# Interface edits in a nanobody designed against a RelE/StbE family toxin

The site on this bacterial type II toxin-antitoxin mRNA interferase toxin posed a mixed chemical problem. Its strands carried both nonpolar and charged side chains, with basic residues on a nearby helix and acidic ones in a loop. A binder had to cover the nonpolar surface without stranding polar groups. All structures and binding outcomes here were predictions, with no measured affinities behind them.

Target sequence: MVLYKTPSFIRAAKQLIKKNPYISNDFKNTLEKLAEDPFDAQLKTHKLKGRLFGSYACSVNYEIRIIFQLIKDDDKREKIILFEGIGTHDNVY

Starting nanobody: QVQLQESGGGLVMTGGSLRLSCAVSGRTSSNRAVAWFRQAPGKEREFVSGMLVRVGYTYSADSVKDRFTISRDKTKNTVYLQMNSLKPEDTAVYYCAALTGRDIDGGEEPEEYDYWGQGTQVTVSS

Modelled complex:
């Protein structure tokens, strides 16, 4: 899987980790699992509805979610994860 | 390795429109993002709008997101900035820049971009 990060995701992730440095290991572990298999059971990945239709959410921990899209690049025969957002349930949905 | 050439600048009245073009040449396959920046006299260069070129995702500064649209023509290797409802505060030199580094895919900071065009002047008169 090829990982792409939007500028808004990078800003939100930096702010979240700066405010909550103890989640850094959970965050790193979550990204590693996503790169291996975005549907790993531990991630609790699910499709989103409404205004976020077409995106997925997974869990970093009990509170923190990552919002992403899965994009297939047929020309390069690669699968892309585009990270769009990170935060608590109320802040990302 | 990557060359960028802006065009389309000029003088326009408040409320008017312009479309800027950025021709991208050289080793374009390693480009991760192409973005527009601008610099008004006496101010620092600021982010305007950008595109993650492989996935087509666009992002813009809040101050322009309702008025400016970034787009591209893949067949011409050209990125555009459509600027509508122009205001005098939009007066600046507009730069096109390419990000080819491996640490991030796109950004809003000038230091993150590796290659720059020479700029095109946009002047919005009242």
């Amino acid at each position: 899987m090829v990982l792409y990060k939007t500028p808004s995701f990078i800003r939100a992730a930096k702010q979240l980790i700066k405010k909550n440095p103890y989640i850094s290991n959970d965050f790193k572990n979550t990204l590693e699992k996503l790169a291996e298999d975005p549907f790993d059971a531990q991630l609790k990945t699910h499709k989103l509805k409404g205004r976020l239709f077409g995106s997925y959410a997974c869990s970093v921990n009990y509170e923190i979610r990552i919002i992403f899209q899965l994009i297939k690049d047929d020309d390069k025969r690669e699968k892309i994860i585009l990270f769009e957002g990170i935060g608590t349930h109320d802040n990302v949905y | 390795q990557v060359q960028l050439q802006e065009s389309g600048g000029g003088l326009v009245m408040t409320g008017g429109s312009l479309r800027l073009s950025c021709a991208v040449s050289g080793r374009t396959s390693s480009n991760r993002a192409v973005a527009w920046f601008r610099q008004a006299p006496g101010k620092e260069r600021e982010f305007v709008s950008g595109m993650l070129v492989r996935v087509g995702y666009t992002y813009s500064a809040d101050s322009v997101k309702d008025r400016f649209t970034i787009s591209r023509d893949k067949t011409k290797n050209t990125v555009y900035l459509q600027m509508n409802s122009l205001k005098p505060e939009d007066t600046a030199v507009y730069y096109c820049a390419a990000l080819t580094g491996r640490d991030i895919d796109g950004g809003e900071e000038p230091e993150e971009y590796d290659y720059w065009g020479q700029g095109t002047q946009v002047t919005v008169s009242s």

Residues were numbered sequentially along each chain, not by an antibody convention. Edits always refer to the binder. Each candidate was made from, and compared with, the best design so far, called the reference.

## 1. V55N and D105S

V55 in CDR2 packed against target Y4, I71 and I80, while D105 in CDR3 touched target Y4 and hydrogen-bonded to the K5 backbone. Against the target, the pair made for a worse predicted binder and was dropped. No reliable pose emerged. A polar amide may have suited the nonpolar patch poorly, but the edits could not be separated.

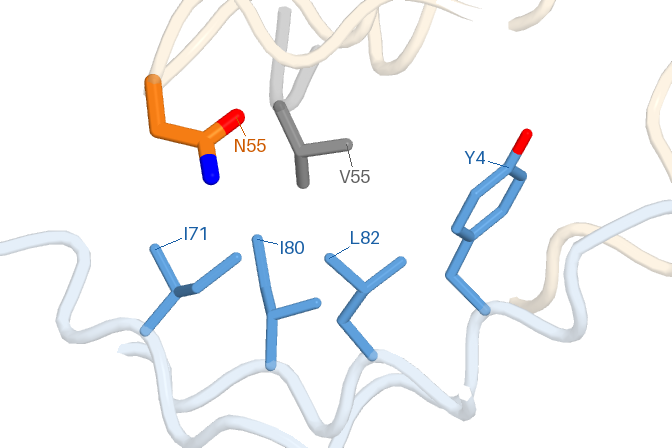
V55N near target Y4, I71, I80 and L82, with the old side chain gray, the new one orange and target residues blue. Dashes in these pictures mark polar contacts in a single prediction; the description keeps to bonds found in a majority of the models.

## 2. D105N and G107K

Both edits fell in CDR3, where D105 bonded to the target K5 backbone and G107 grazed target P7. The binding outlook was likely negative, and neither edit was kept. The complex could not be modelled with confidence. Removing an acid and adding a base may have disfavored the loop near the target's basic residues.

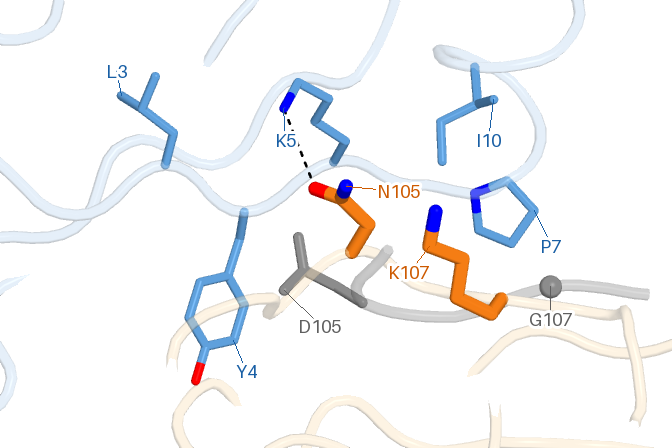
D105N and G107K with target L3, Y4, K5, P7 and I10.

## 3. L52N and G107K

L52 in CDR2 lightly touched target K5, T6 and L82, and G107 again lay at the edge of target P7. This variant's predicted engagement with the target faded, so the reference stood. Its placement was uncertain. G107K had now appeared in two weaker candidates, though never alone, and the loss of nonpolar surface at binder position 52 was an equally plausible cause.

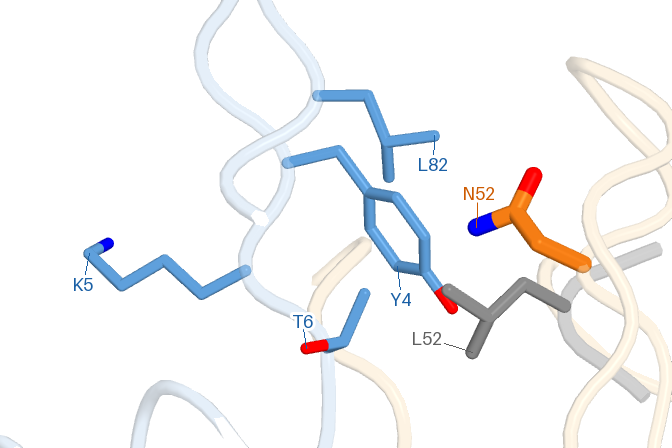
L52N beside target Y4, K5, T6 and L82.

## 4. R54S and Y59V

In CDR2, R54 packed against target Y4 and I80 and formed salt bridges with D73 and E78, but sat near the like-charged K76. Y59 rested on target P7. Together the edits made for a better predicted binder, which became the reference.

S54 hydrogen-bonded to target D73, and V59 still covered P7. Binder R32 took over the salt bridge to target E78, L52 settled on target Y4, and N31 made a backbone hydrogen bond to target K76, although V55 lost target I80. Relieved repulsion and repacking may both have helped, but neither edit was tested alone.

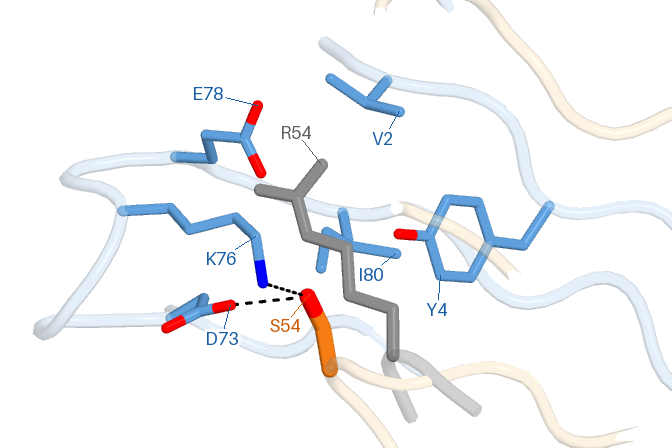
R54S with target Y4, D73, K76, E78 and I80.

## 5. V55W and E108Y

V55 contacted target Y4 and I71, while E108 in CDR3 lay against target P7 and paired with R11. The predicted binding outlook was strongly negative, and the candidate was discarded. It had no dependable pose. Tryptophan may have crowded a space that fitted valine, and tyrosine could not replace the salt bridge; either might account for the decline.

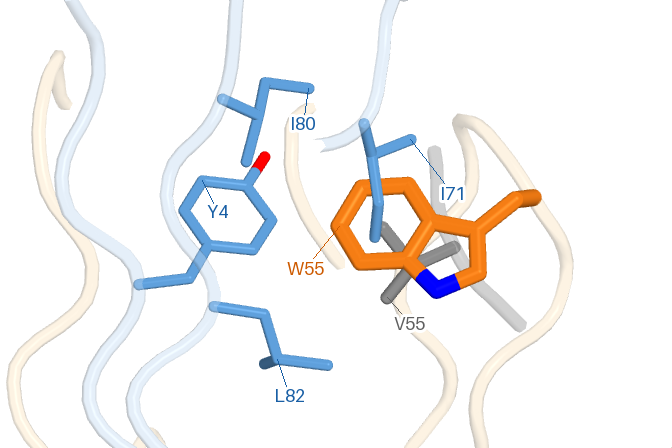
V55W among target Y4, I71, I80 and L82.

## 6. Y57S

The ring of Y57 in CDR2 packed against target T6. With serine there, engagement with the target was predicted to weaken, and tyrosine stayed. S57 only brushed target L82, suggesting that it was too short to cover this surface.

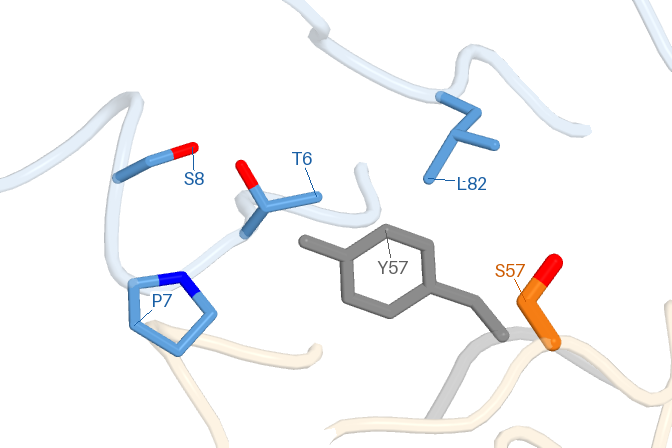
Y57S near target T6, P7, S8 and L82.

## 7. G106E

G106 in CDR3 shared a backbone-to-backbone hydrogen bond with target K5. Glutamate made for a far worse predicted binder and was rejected. No trustworthy complex was obtained. One possibility was that the edit forced a carboxylate against nonpolar surface around target P7, where shedding its water would be costly.

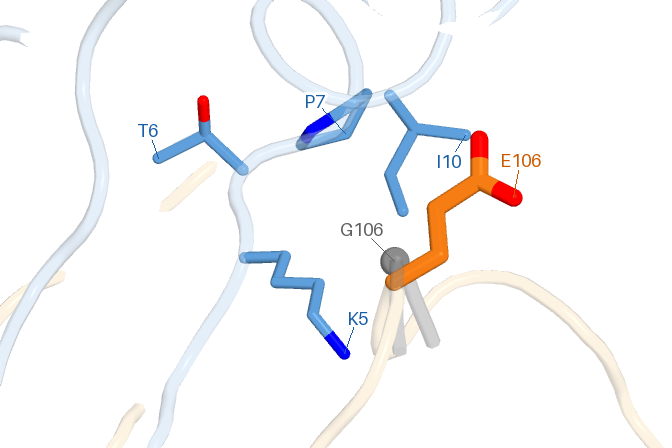
G106E with target K5, T6, P7 and I10.

## 8. I104N

I104 in CDR3 paired its backbone with target L3 and K5, as neighboring β-strands do, and packed against Y4. The computed outlook for binding was sharply negative, leaving the reference unchanged. The variant could not be placed reliably. Asparagine has less nonpolar surface and favors strand geometry less than isoleucine, so it may have undermined both packing and pairing.

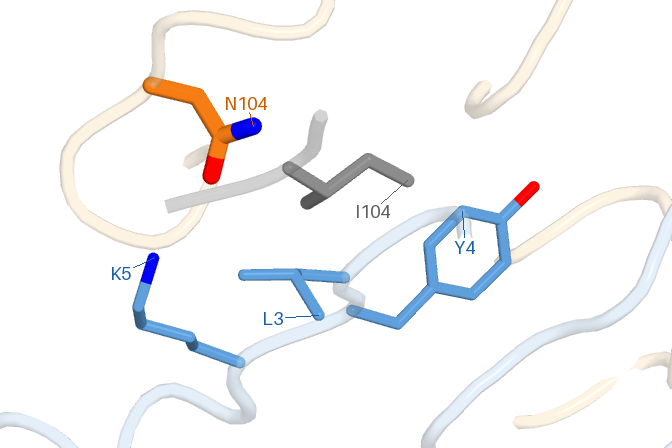
The I104N variant laid onto the earlier design's pose, with target L3, Y4 and K5.

## 9. Y57R

Arginine replaced the tyrosine that lay against target T6. The variant's predicted engagement remained about steady, and the edit was not adopted. R57 packed against target L82 and formed a salt bridge with E84, while binder R32 gained a backbone hydrogen bond to target Y4. Unlike serine, arginine apparently had the reach to compensate for the missing ring.

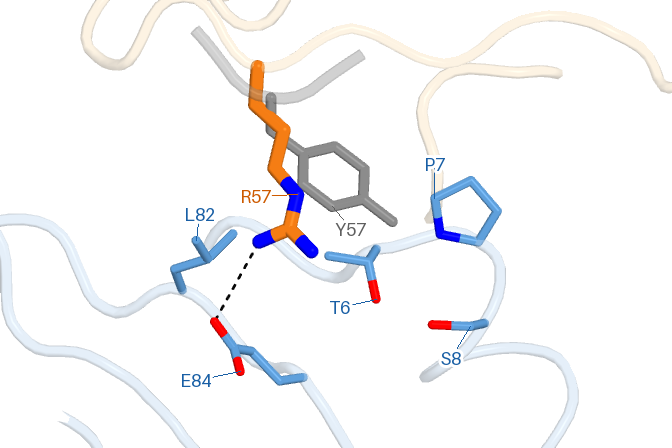
Y57R alongside target T6, P7, L82 and E84.

## 10. L52F

L52 packed against target Y4. Phenylalanine made for a better predicted binder and was carried into the new reference. F52 spread across target Y4, K5, T6 and L82, while binder V55 regained target I80 and Y57 reached target P7. The broader ring probably filled space that leucine had left open, without burying a polar group.

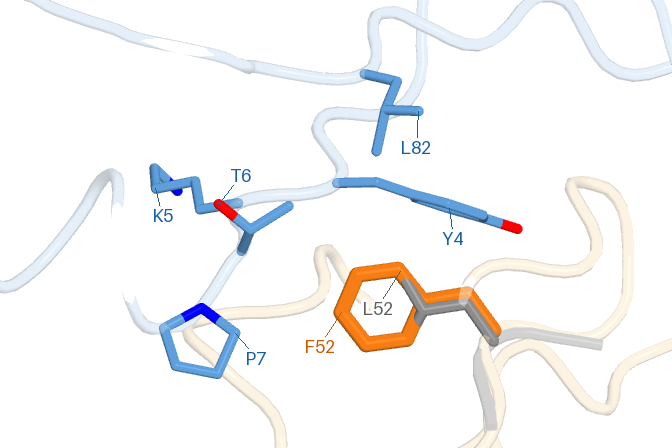
L52F against target Y4, K5, T6, P7 and L82.

## 11. N31L

N31 in CDR1 made only glancing contact with target K76. The binding outlook for leucine was likely neutral, and asparagine was retained. L31 formed a backbone hydrogen bond to target K76, an interaction that needs no particular side chain, which may explain the indifference.

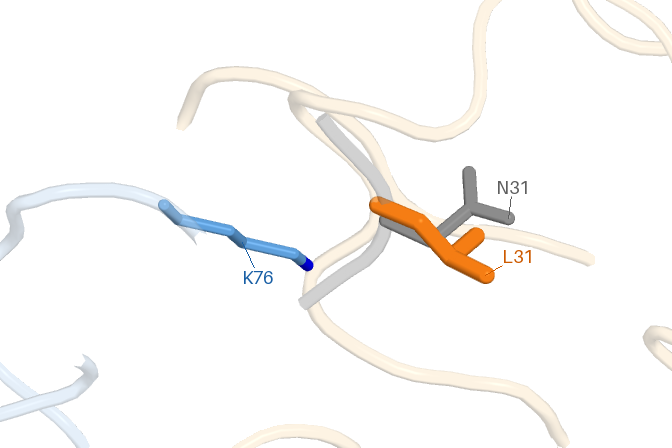
N31L next to target K76.

## 12. D103S and D105T

In CDR3, D103 packed against target L3 and hydrogen-bonded to its backbone, while D105 formed a salt bridge with target K5. Predicted engagement fell steeply, and both aspartates were kept.

S103 hydrogen-bonded to target K5, and T105 touched I10. Binder R102 gained a backbone pairing with target L3, and R32 lost target V2. The new contacts seemingly could not replace two carboxylates beside a lysine, though each edit's share was unresolved.

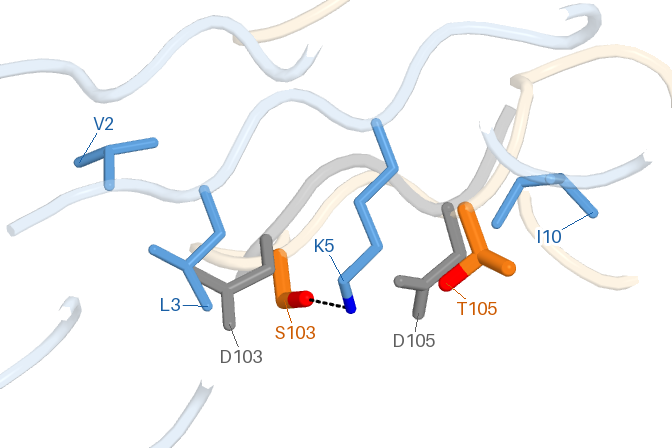
D103S and D105T with target V2, L3, K5 and I10.

## 13. D105V

This candidate changed only D105, the salt-bridge partner of target K5. Valine made for a worse predicted binder and was set aside. V105 packed against target I10, but binder D103 lost target L3 and V59 lost target P7. Binder R102 and R32 gained backbone hydrogen bonds, although R32 also approached the like-charged target K76. Every candidate lacking D105 had fared worse, consistent with its charge helping to position CDR3.

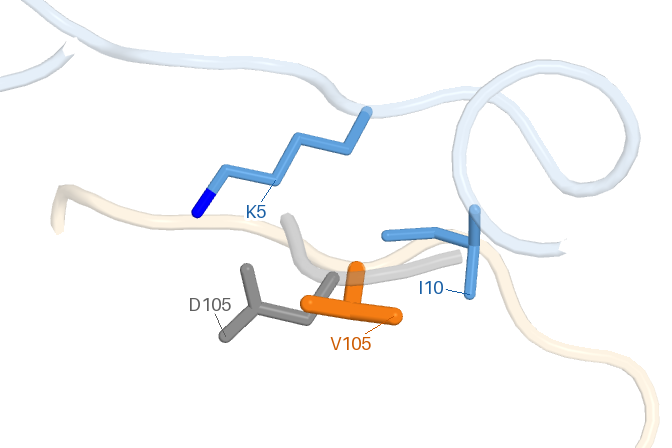
D105V near target K5 and I10.

## 14. Y57S

Serine was tried again, now with F52 present and Y57 covering target T6 and P7. The outlook for binding was likely negative, and the reference held. S57 made no lasting target contact, and binder F52 lost target K5, T6 and L82. A large residue at position 57 thus appeared to support its neighbor's packing as well as its own.

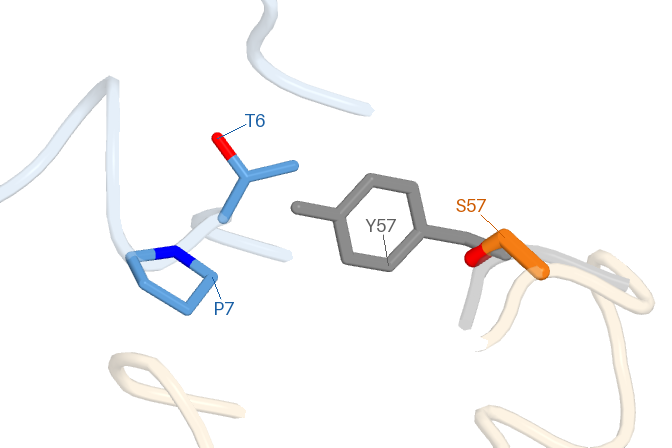
Y57S with target T6 and P7.

## 15. R32Y

R32 in CDR1 packed against target V2 and Y4 and paired with E78. The tyrosine variant's engagement was predicted to fade, and it was not taken forward. Y32 made only a backbone hydrogen bond to target Y4. Binder S54 shifted from target D73 to Y4, Y57 lost target P7, and N31 and R102 gained target V2 and L3, respectively. The bulky ring may have unsettled CDR2, so the missing salt bridge need not have been the cause.

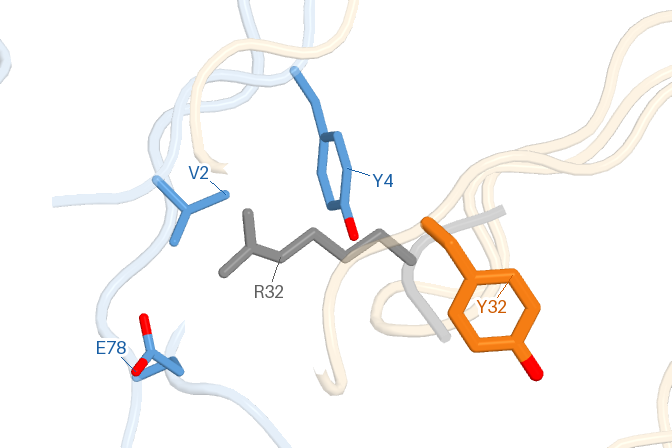
R32Y beside target V2, Y4 and E78.

## 16. S54R and G106L

S54 touched and hydrogen-bonded to target D73, while G106 paired with the target K5 backbone. The two edits made for a better predicted binder, which replaced the reference.

The restored R54 formed a backbone-to-backbone hydrogen bond with target D74 instead of its original salt bridges. L106 kept the bond to target K5 and added packing on P7, which binder framework residue F47 also reached. Binder Y57 gained target L82 and a hydrogen bond to E84, whereas R32 lost target V2 and Y4, and F52 lost target K5. Leucine plausibly suited the proline surface better than glutamate had, but its contribution could not be separated from that of R54.

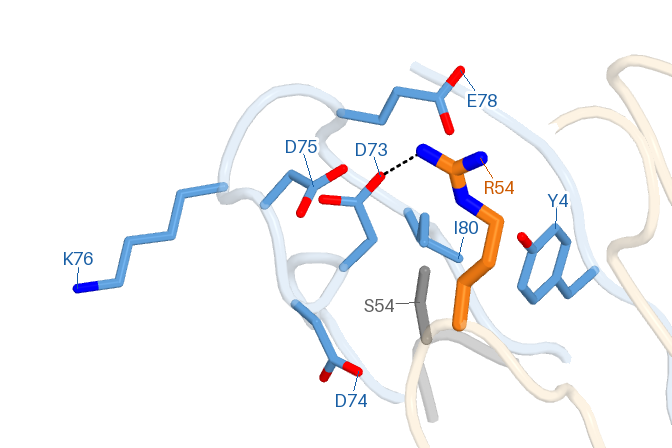
S54R with target Y4, D73, D74, K76 and E78.

## 17. R32N

R32 now contacted the target only through its salt bridge with E78. The predicted binding outlook for asparagine was neutral, and the edit was not retained. N32 had no stable target contact, and binder R102 lost target V2, but N31 engaged target Y4 and S30 touched target K76. These gains may have offset the losses, suggesting that the salt bridge was dispensable here.

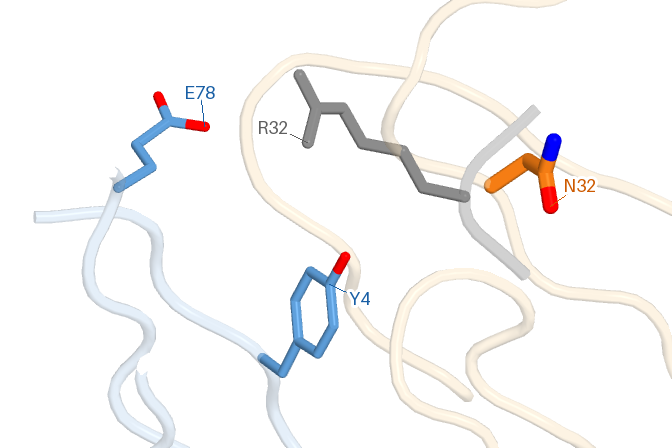
R32N near target Y4 and E78.

## The resulting design

Candidate 16 was the best overall, with a confidently modelled interface and far better predicted binding than the start. It carried L52F, Y59V and G106L, position 54 having returned to arginine.

Final nanobody: QVQLQESGGGLVMTGGSLRLSCAVSGRTSSNRAVAWFRQAPGKEREFVSGMFVRVGYTVSADSVKDRFTISRDKTKNTVYLQMNSLKPEDTAVYYCAALTGRDIDLGEEPEEYDYWGQGTQVTVSS

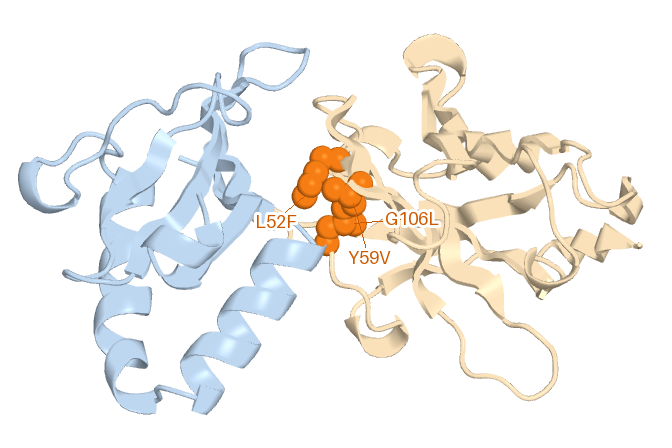
The whole final complex, with the target pale blue, the binder pale orange and side chains that differ from the start shown as orange spheres.

## What the predictions favored at this site

The predictions favored a CDR3 that ran along the target's N-terminal strand. Binder I104 and L106 supplied backbone pairing with target L3 and K5, plus nonpolar cover for Y4 and P7. Acidic residues complemented this core: binder D103 bonded to the target L3 backbone, and D105, E108 and E112 paired with target K5, R11 and K14, respectively. Of these acids, only D105 was tested alone.

In CDR2, the predictions favored an aromatic residue at position 52, over target Y4, T6 and L82, and a large one at 57, either tyrosine or arginine. Valine remained at 55, against target I71, although its replacements were tested only in pairs. Binder positions 31 and 32 tolerated some change, and both serine and arginine at 54 appeared in improved candidates. Binder framework residues R72 and K74 formed salt bridges with target D74 but were never varied.

The single edits to avoid, by these predictions, were asparagine at binder position 104, glutamate at 106, valine at 105, serine at 57 and tyrosine at 32.